The target is a Kazal-like domain-containing protein from Bacteroidota, and the sequence shown may be only one domain of it.

Target sequence: MLTRLIILSAMLVVASCQKDECKKRPKVSCGCTFQYNPVCGCNGETYGNPCMAKCDRITYTMGECI

The binder is a nanobody of 125 residues.

Starting design: QVQLVESGGGLVQTGGSLRLSCAASGRTFSINAFGWFRQAPGKEREFVSSIQWKGGPAFYANSVKGRFTISRDNAKNTVYLQMNSLKAEDTAVYYCAAEVPEEDYDGPESAINYWGQGTQVTVSS

Folding the sequences together gives this model.
């Protein structure tokens, strides 16, 4: 009982520790409003709003890329 | 559900103009907004402009402000993008998209999107 729980916890921790190198990973089904509130993705691309960057699983900062 | 067909793309010289059209069919009464997006070769698709379908503001990416104008004809279920003072960096496939509200979603910027097939715009010197 306890040993199996520890193994499952260790597997979940390993999976949750995977770091993203700022790769675009589009969600299978994701849509956004078309309001313009631009953000700069970690990939150097300007997205129209935070939702659009989140749909690609891209971390971002507020404002257009320079 | 919603079908979008772009037209009006083509080859134009730097400084020239084009007018893109996007005709919507299907469940068009559900549409809240239309958007124009573009994708240049080797680049990600980017926001260009959007317009609210039932009154409200138009939006423009800073790279196109003052040069591009979005407009609508609600009777024809059609949105337009007037592109003036075209530059080489405007070369891309231009996509029309429709925003449909999602009643069971509680995110402030979330919606359902439908996309057209795209129309090529090529700006040459």
């Amino acid at each position: 009982m306890l040993t199996r729980l520890i193994i499952l916890s260790a597997m979940l921790v390993v999976a949750s520790c995977q770091k993203d190198e700022c790769k675009k990973r589009p969600k299978v089904s994701c849509g956004c409003t078309f309001q313009y509130n631009p953000v700069c993705g970690c990939n150097g691309e300007t997205y129209g709003n935070p939702c659009m960057a989140k749909c690609d699983r891209i971390t971002y900062t507020m404002g257009e890329c320079i | 559900q919603v079908q979008l067909v772009e037209s009006g793309g083509g080859l134009v010289q730097t400084g020239g103009s084009l007018r893109l059209s996007c005709a919507a069919s299907g469940r068009t009464f559900s549409i809240n907004a239309f958007g124009w997006f573009r994708q240049a070769p080797g680049k990600e698709r980017e926001f260009v402009s959007s317009i609210q379908w039932k009154g409200g503001p138009a939006f423009y990416a800073n790279s196109v402000k003052g040069r591009f104008t979005i407009s609508r004809d609600n009777a024809k279920n059609t949105v337009y993008l007037q592109m003036n003072s075209l530059k080489a960096e405007d070369t891309a496939v231009y996509y029309c998209a429709a925003e449909v509200p999602e009643e069971d979603y509680d995110g402030p910027e979330s919606a359902i999107n439908y996309w057209g097939q795209g129309t090529q715009v090529t700006v040459s010197s």

Residues are numbered sequentially along each chain, so the nanobody numbers don't follow an antibody scheme. Both the structures and the gains or losses in binding described here are computed, coming from a structure prediction model's score for each variant's interface; nothing has been measured.

Kazal domains are small, disulfide-rich folds best known from protease inhibitors. The modelled site here is mostly loop: target Lys24, Cys30 to Tyr36, Gly48 and Glu64, with Glu45 on a strand and Met52 in a helix. Target Phe34 sits near its center. Around it the starting nanobody places Ala33 from CDR1, Ser50 and Phe59 from CDR2, and Ala97, Glu99, Ala111 and Asn113 from CDR3. Framework residues Phe37, Glu44, Phe47 and Asn62 add a flank, including a salt bridge from Glu44 to target Lys24.

## S50L/E99D/S110V

What happens if two polar contacts to target Phe34 are altered together? In the starting design, Ser50 lies against Phe34 and its side chain hydrogen-bonds to that residue's backbone. Glu99 does the same and also touches target Thr33. Ser110 has only slight contact with the target loop.

Predicted affinity falls sharply, and the model no longer settles on a reliable arrangement, so no new contacts can be read. Leucine cannot replace serine's hydrogen bond, which may contribute, but the three substitutions aren't separated. The starting design remains the current lead.

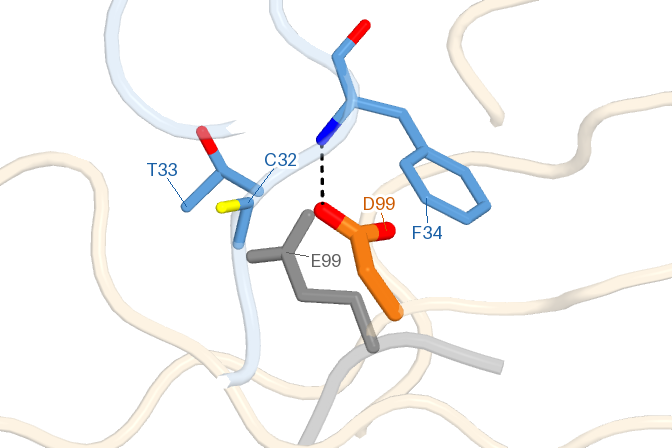
Close-up of E99D beside target Cys32, Thr33 and Phe34, with the old side chain gray, the new one orange and the target's residues blue. Each close-up shows one of several predicted models, with close polar atoms joined by dashes; the description keeps to bonds found in a majority of the models.

## G35R/S50V/A111L

Can larger side chains fill more of this surface? Binder Gly35, in CDR1, grazes target Phe34, and Ser50 hydrogen-bonds to that residue's backbone. Ala111, in CDR3, rests on target Cys32 and Thr33 while pairing backbone to backbone with Gly31.

This variant is expected to hurt binding badly, again without a dependable pose. Valine, like leucine before it, lacks the hydroxyl that Ser50 uses, though the added bulk at 35 and 111 could matter as much. The lead is unchanged.

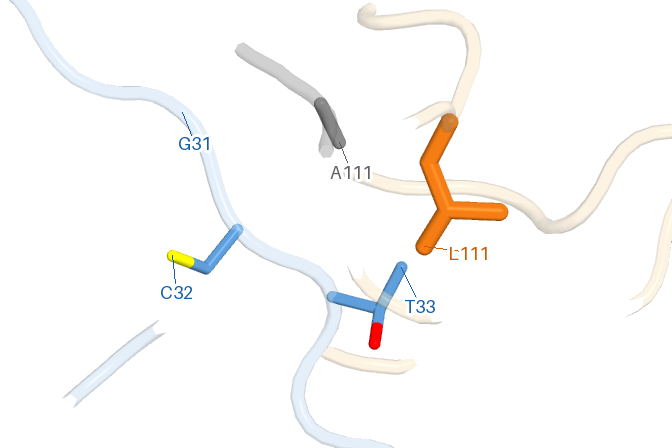
Close-up of A111L beside target Gly31, Cys32 and Thr33.

## W53R/P108S/A111I

What does a branched side chain do at 111, alongside two changes at the edge? Trp53 in CDR2 has no steady target contact, and Pro108 in CDR3 only brushes target Thr33. Ala111 has the contacts just described.

Predicted affinity rises, and all three substitutions carry forward in the new current lead. Ile111 now packs against target Gly31, Cys32 and Thr33, although the backbone pairing with Gly31 is gone. Nearby, Glu109 loses its own backbone pairing with Thr33 and its contact with Pro50. Greater nonpolar contact from isoleucine may outweigh those losses, but Arg53 and Ser108 came with it and could share the credit.

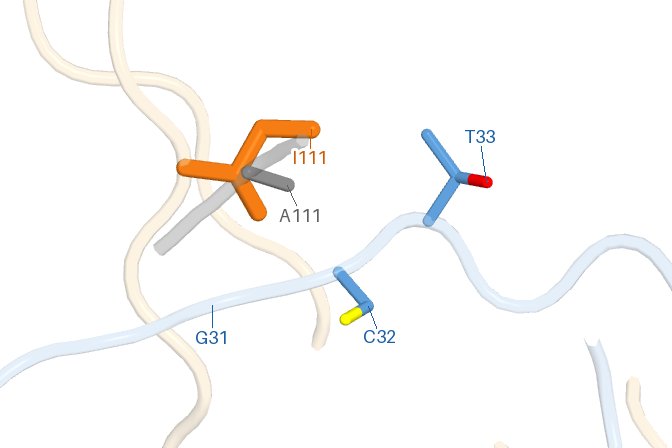
Close-up of A111I beside target Gly31, Cys32 and Thr33.

## A97V/E99G/I111N

How much does the CDR3 surface depend on its present side chains? Ala97 packs on target Phe34, Glu99 contacts Thr33 and Phe34 and hydrogen-bonds to the latter's backbone, and Ile111 covers Gly31, Cys32 and Thr33.

A sharp drop in predicted affinity follows, with no trustworthy placement of the binder. Glycine removes the whole Glu99 side chain and asparagine puts a polar group where isoleucine was, so either could plausibly contribute. The current lead stands.

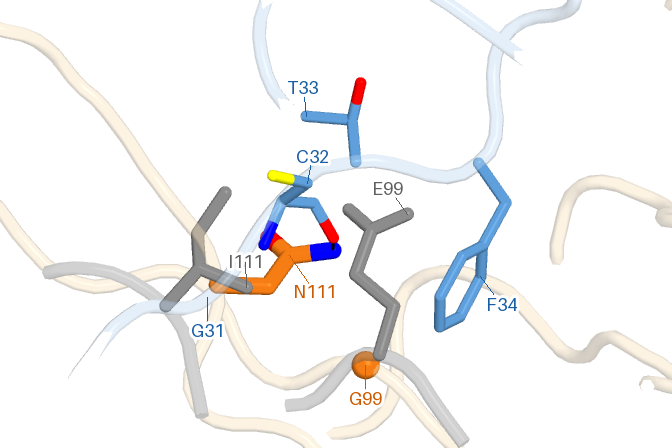
Close-up of I111N and E99G beside target Gly31, Cys32, Thr33 and Phe34.

## A58T/I111A/N113K

What if position 111 returns to alanine while its neighbors change? Ala58, in CDR2, has no steady target contact. Ile111 packs on the Gly31 to Thr33 stretch. Asn113 touches Gly31 and Phe34, and its side chain hydrogen-bonds to the backbone of Cys32.

The combination is expected to hurt binding severely, and its pose is too uncertain to interpret. Lysine is longer than asparagine and charged, a possible reason for trouble at 113, but this variant can't say which substitution matters. None is kept.

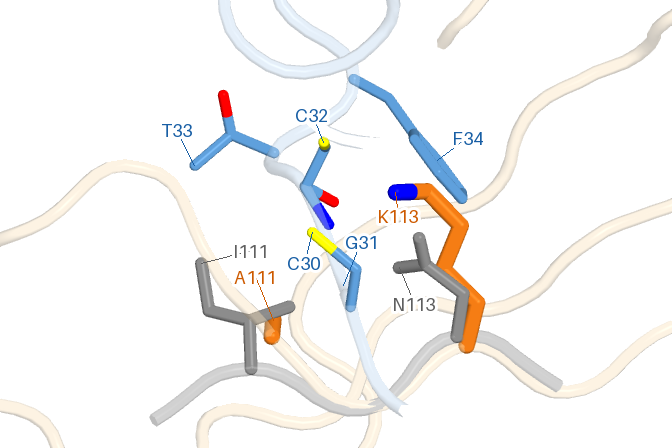
N113K and I111A, laid onto the earlier design's pose, beside target Cys30, Gly31, Cys32, Thr33 and Phe34.

## F59I/A98Y/N113I

Could nonpolar or aromatic replacements serve the middle of the site? Phe59 in CDR2 packs on target Gln35 and Tyr36, Ala98 in CDR3 lightly touches Phe34, and Asn113 holds its hydrogen bond to the Cys32 backbone.

Predicted affinity falls steeply and the interface is not confidently placed. Isoleucine at 113 has no polar group to replace asparagine's hydrogen bond, while tyrosine at 98 adds considerable bulk; the blame remains shared. The lead holds.

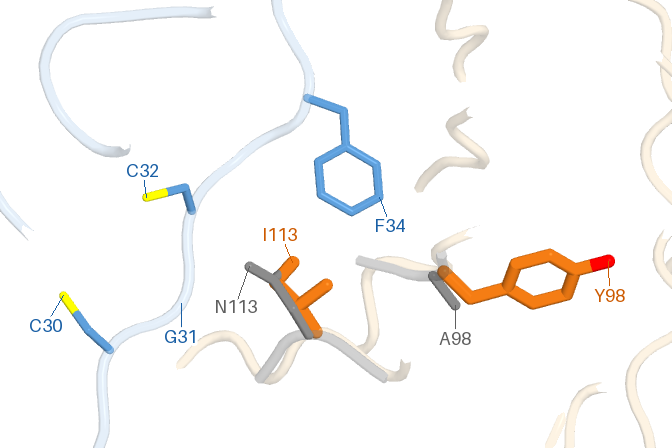
N113I and A98Y, laid onto the earlier design's pose, beside target Cys30, Gly31, Cys32 and Phe34.

## N113D

What does Asn113 contribute on its own? Aspartate is nearly the same size but swaps the neutral amide for a negative charge. The asparagine it replaces packs on target Gly31 and Phe34 and hydrogen-bonds to the Cys32 backbone.

By itself, this substitution brings a large fall in predicted affinity, and the model offers no reliable pose. With size nearly constant, the likely explanation is the loss of the amide or the arrival of the charge. Asn113 stays.

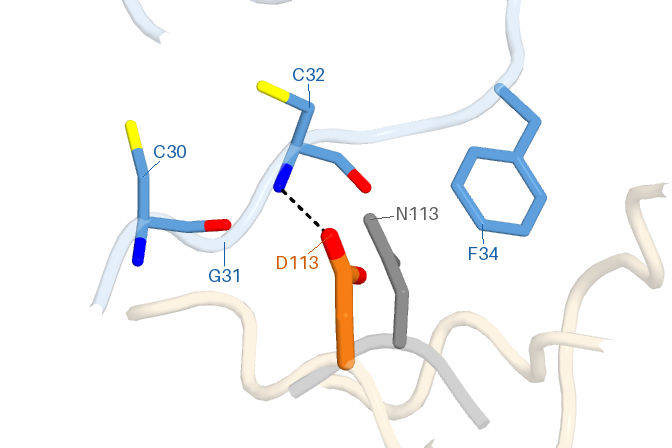
Close-up of N113D beside target Cys30, Gly31, Cys32 and Phe34.

## A33G/F59G/I111P

How does the interface respond when two side chains are trimmed and 111 becomes proline? Ala33 in CDR1 lightly touches target Phe34, Phe59 covers Gln35 and Tyr36, and Ile111 packs on Gly31, Cys32 and Thr33.

Predicted affinity falls, though this time the pose can be read. Pro111 keeps all three of isoleucine's contacts and Gly33 still grazes Phe34, but Gly59 retains only a faint touch on Tyr36. On the framework side, Glu44 loses its salt bridge with target Lys24 and shifts from Glu45 to Pro26, Glu46 comes near the like-charged Glu45, and Phe47 gains Met52 as Phe37 loses it. Lost aromatic contact at 59 and less favorable charge pairing probably contribute. The lead is not replaced.

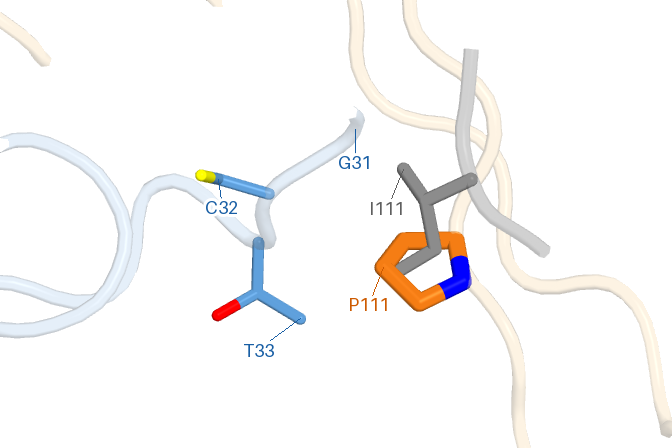
Close-up of I111P beside target Gly31, Cys32 and Thr33.

## A58T

Can a residue away from the contact surface matter? Ala58, seen earlier only in combination, has no steady contact with the target, and here threonine replaces it alone.

This substitution is expected to help, and Thr58 joins the current lead. It makes no steady target contact either, so the contacts do not explain the gain. What the result does show is that threonine here need not be harmful, despite the fate of the earlier combination.

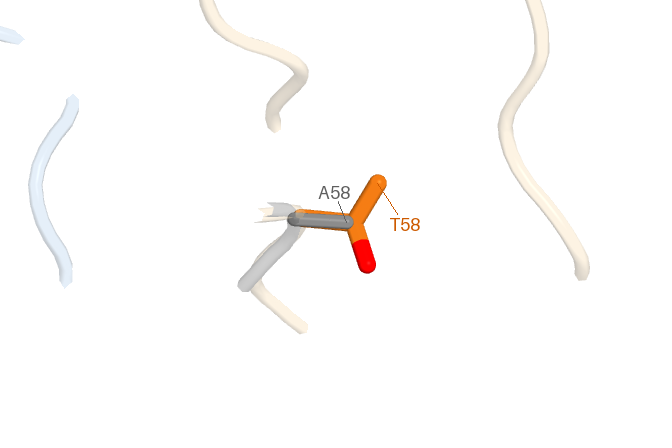
Close-up of A58T, where no target residue is close enough to be drawn.

## E99D

Does the length of the acid at 99 matter? Aspartate keeps glutamate's negative charge on a side chain one carbon shorter. Glu99 packs on target Thr33 and Phe34 and hydrogen-bonds to the Phe34 backbone.

Predicted affinity drops, though less drastically than in the variants that lose their pose. Asp99 keeps the same listed contacts and the same hydrogen bond, so these don't account for the decline; a poorer fit from the shorter side chain is one possibility. Glu99 remains in the lead.

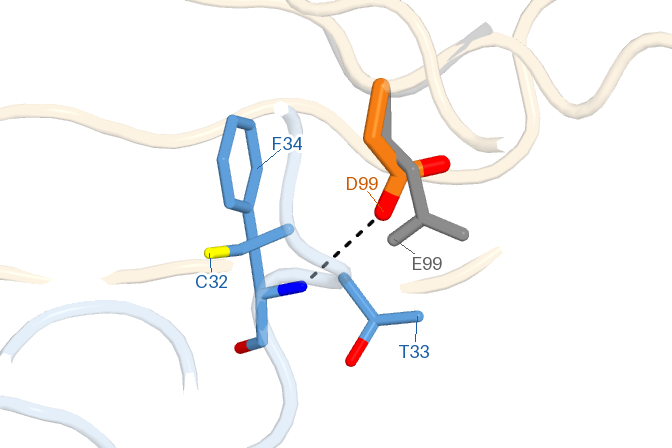
Close-up of E99D beside target Cys32, Thr33 and Phe34.

## N113T

Would another small, neutral, polar residue do at 113? Threonine offers a hydroxyl in place of asparagine's amide. In the lead, Asn113 still touches target Gly31 and Phe34 and bonds to the Cys32 backbone.

The model predicts a large loss of affinity and no dependable pose. Like aspartate, threonine was tested alone, so the cost belongs to this position. Neither offers the side-chain amide, which may be what the site needs. The lead is kept.

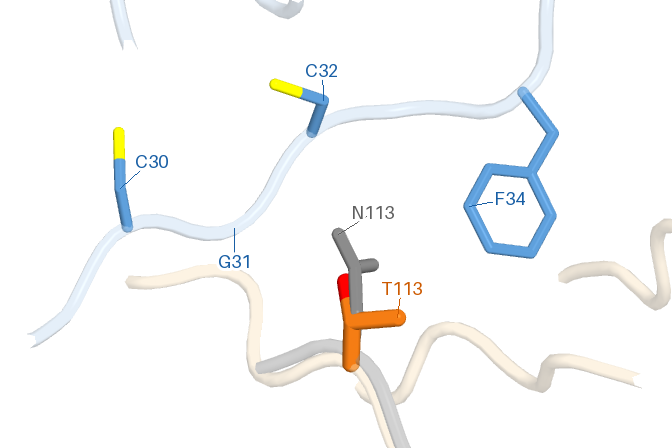
N113T, laid onto the earlier design's pose, beside target Cys30, Gly31, Cys32 and Phe34.

## Q52E/P57I/S110Y

What can a new acid in CDR2 do, with larger residues at two quieter positions? Gln52 lightly touches target Phe34 and Gln35. Neither Pro57 in CDR2 nor Ser110 in CDR3 has a steady target contact in the current lead.

Predicted affinity rises, and all three substitutions become part of the lead. Glu52 now hydrogen-bonds to target Gln35, while Ile57 and Tyr110 still lack steady contacts. That new polar link is a plausible source of the gain, but no variant isolates it from the other two changes.

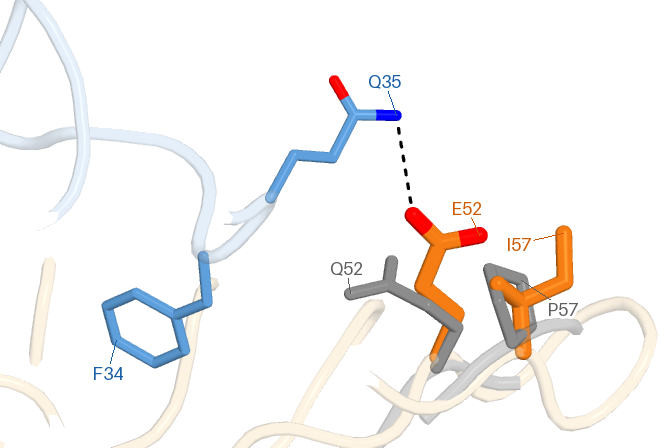
Close-up of Q52E and P57I beside target Phe34 and Gln35.

## F29D/P101I/Y105E

Are residues outside the contact surface free to vary? Phe29 in CDR1 and Pro101 and Tyr105 in CDR3 all lack steady contact with the target, and this variant changes all three, introducing two acids.

Predicted affinity is essentially unchanged. The new side chains also stay clear of the target, and the only addition is framework Ala61 packing on target Tyr36. The missing direct contacts fit the flat outcome, though opposing small effects could cancel. The substitutions aren't carried forward.

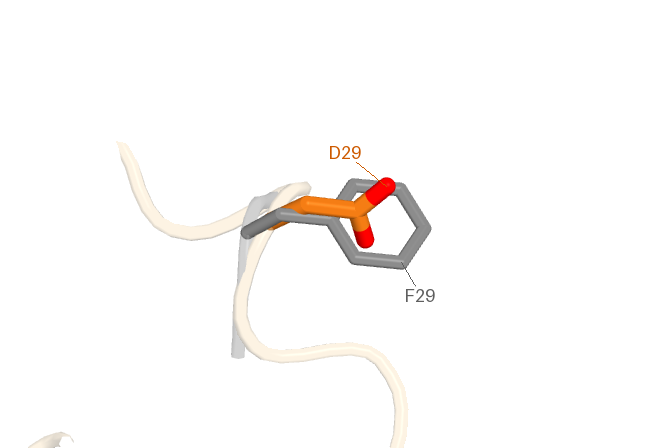
Close-up of F29D, where no target residue is close enough to be drawn.

## A97E/E99D/I111V

What if CDR3 gains an acid at 97 while two other residues get slightly smaller? Ala97 packs on target Phe34, Glu99 grips Thr33 and Phe34, and Ile111 now rests on Gly31 and Cys32.

The variant is expected to hurt binding greatly, leaving no pose worth reading. E99D alone caused a milder drop, so the rest of the loss probably involves the other substitutions. A charged glutamate against aromatic Phe34 is one candidate, but valine at 111 isn't cleared. The lead stays put.

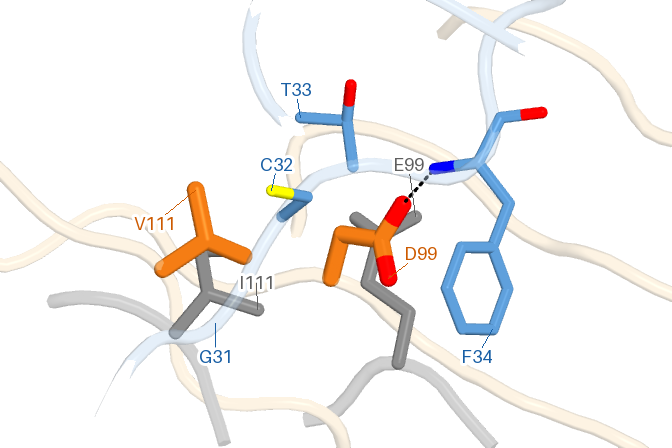
Close-up of I111V and E99D beside target Gly31, Cys32, Thr33 and Phe34.

## F34D/G35F/A98M

Can the light contacts around target Phe34 be rebuilt? Binder Phe34, which shares its number with the target residue, touches it only slightly, as do binder Gly35 and Ala98.

Predicted affinity collapses, and the binder's placement becomes unreliable. The variant puts a charge at 34 and much larger side chains at 35 and 98, so crowding or lost nonpolar character could be involved. The contacts can't choose between them, and the lead is unaltered.

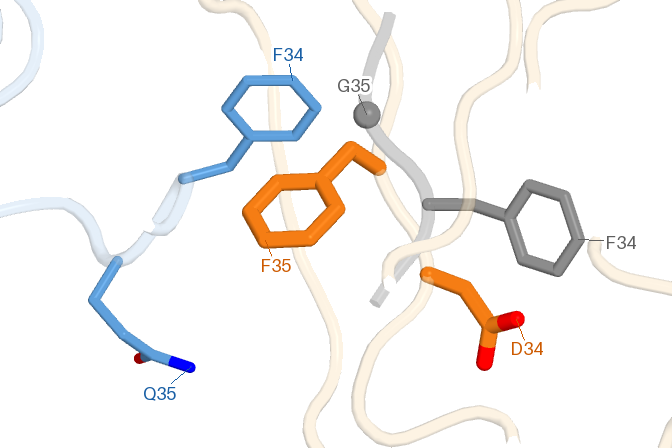
Close-up of G35F and F34D beside target Phe34 and Gln35.

## E52Q/I111A/N113H

What happens when 52 and 111 both return to their starting residues and histidine enters at 113? Glu52 hydrogen-bonds to target Gln35, Ile111 packs on Gly31 and Cys32, and Asn113 bonds to the Cys32 backbone.

A severe predicted loss results, with no confident arrangement. Histidine is polar but bulkier than asparagine, and 113 has already proved sensitive in single substitutions, so it is a reasonable suspect. The two reversions may add to the damage. The lead keeps all three of its residues.

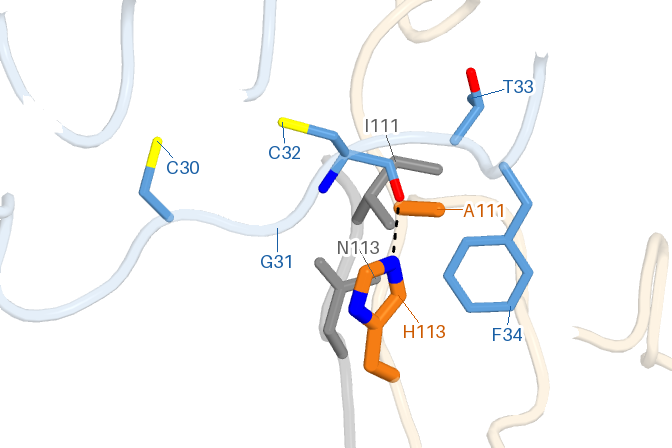
Close-up of N113H and I111A beside target Cys30, Gly31, Cys32, Thr33 and Phe34.

## F34Y/E52Q/E99Q

Can neutral amides stand in for the acids at 52 and 99? Glu52 hydrogen-bonds to target Gln35, and Glu99 to the Phe34 backbone. Binder Phe34, which becomes tyrosine here, only skims target Phe34.

Predicted affinity falls heavily, and the pose is lost. Glutamine nearly matches glutamate in size, so losing negative charge may matter, particularly at 99 with its closer contacts. Tyrosine's added hydroxyl is another possibility, and the lead remains.

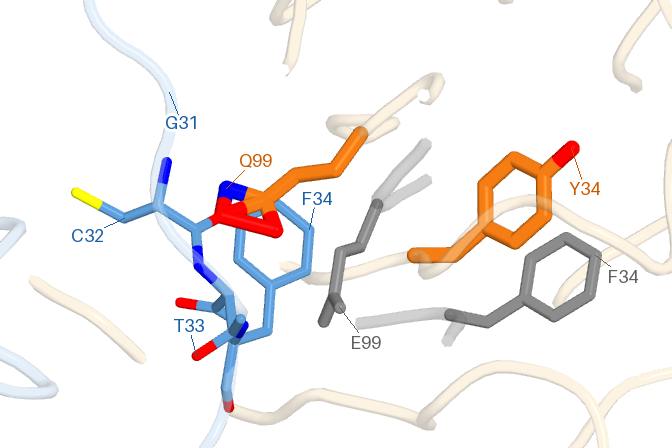
Close-up of E99Q and F34Y beside target Gly31, Cys32, Thr33 and Phe34.

## S50Q

Is any polar side chain enough at 50? Glutamine can hydrogen-bond but is much larger than serine. Ser50 packs on target Phe34 and bonds to its backbone.

This single substitution brings a sharp predicted loss, with no reliable pose. Since polarity is retained, size is the likelier problem. Ser50 stays in the lead.

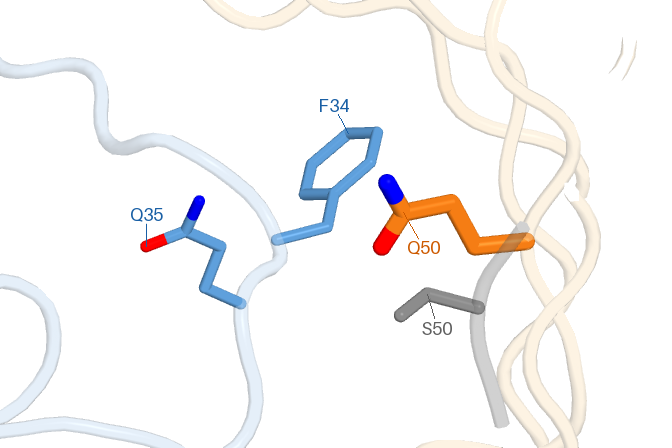
Close-up of S50Q beside target Phe34 and Gln35.

## F34M/G35F/E99W

Could more nonpolar surface around target Phe34 replace the acid at 99? Binder Phe34 and Gly35 touch it lightly, while Glu99 packs on it and on Thr33 and bonds to the Phe34 backbone.

Predicted affinity again falls sharply, without a dependable pose. Tryptophan is bulky and removes glutamate's charge, and phenylalanine adds bulk at 35, so several causes remain open. The lead is retained.

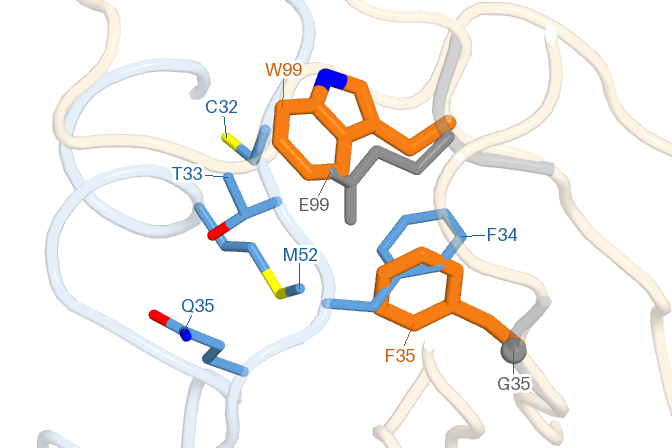
E99W and G35F, laid onto the earlier design's pose, beside target Cys32, Thr33, Phe34, Gln35 and Met52.

## The final design

The best-scoring design carries W53R/P108S/A111I, A58T and Q52E/P57I/S110Y. Its predicted affinity is far above that of the starting design, though the modelled interface is only moderately confident.

Final design: QVQLVESGGGLVQTGGSLRLSCAASGRTFSINAFGWFRQAPGKEREFVSSIERKGGITFYANSVKGRFTISRDNAKNTVYLQMNSLKAEDTAVYYCAAEVPEEDYDGSEYIINYWGQGTQVTVSS

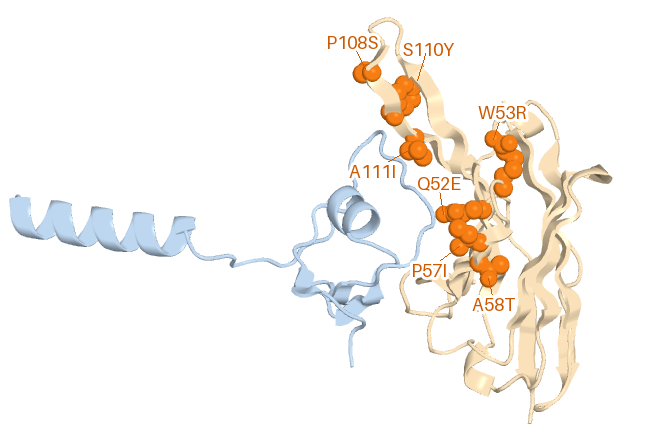
The whole final complex, with the target pale blue, the binder pale orange and the side chains that differ from the start shown as orange spheres.

## What this target wants from a binder

The predictions favor a compact, partly polar surface around target Phe34 and the Gly31 to Thr33 loop. Asn113 has the strongest case: aspartate and threonine each cost heavily alone, and lysine, isoleucine and histidine appear only in variants that fall sharply. Position 50 favors small, polar serine; glutamine is costly alone, and leucine and valine fare badly in company. Position 99 favors glutamate, since even aspartate is worse alone, while glycine, glutamine and tryptophan occur only in poor combinations.

At 111, isoleucine is the best-supported choice, with the caveat that every change there came with others. Glu52 looks useful for reaching target Gln35, and Phe59 for covering Gln35 and Tyr36, but neither is isolated. Small Ala97 suits its place against Phe34, and the predictions give no support for enlarging Gly35 or Ala98. Framework Phe37, Phe47, Glu44 and Asn62 supply aromatic packing, a salt bridge to Lys24 and hydrogen bonds to Glu64; they were never varied, so keeping them is the cautious choice.

What to avoid, then, is bulk at 50, loss of the acid at 99 and any tested replacement of Asn113. Positions without target contact allow more freedom, yet A58T shows they can still shift the prediction for reasons the contacts do not reveal.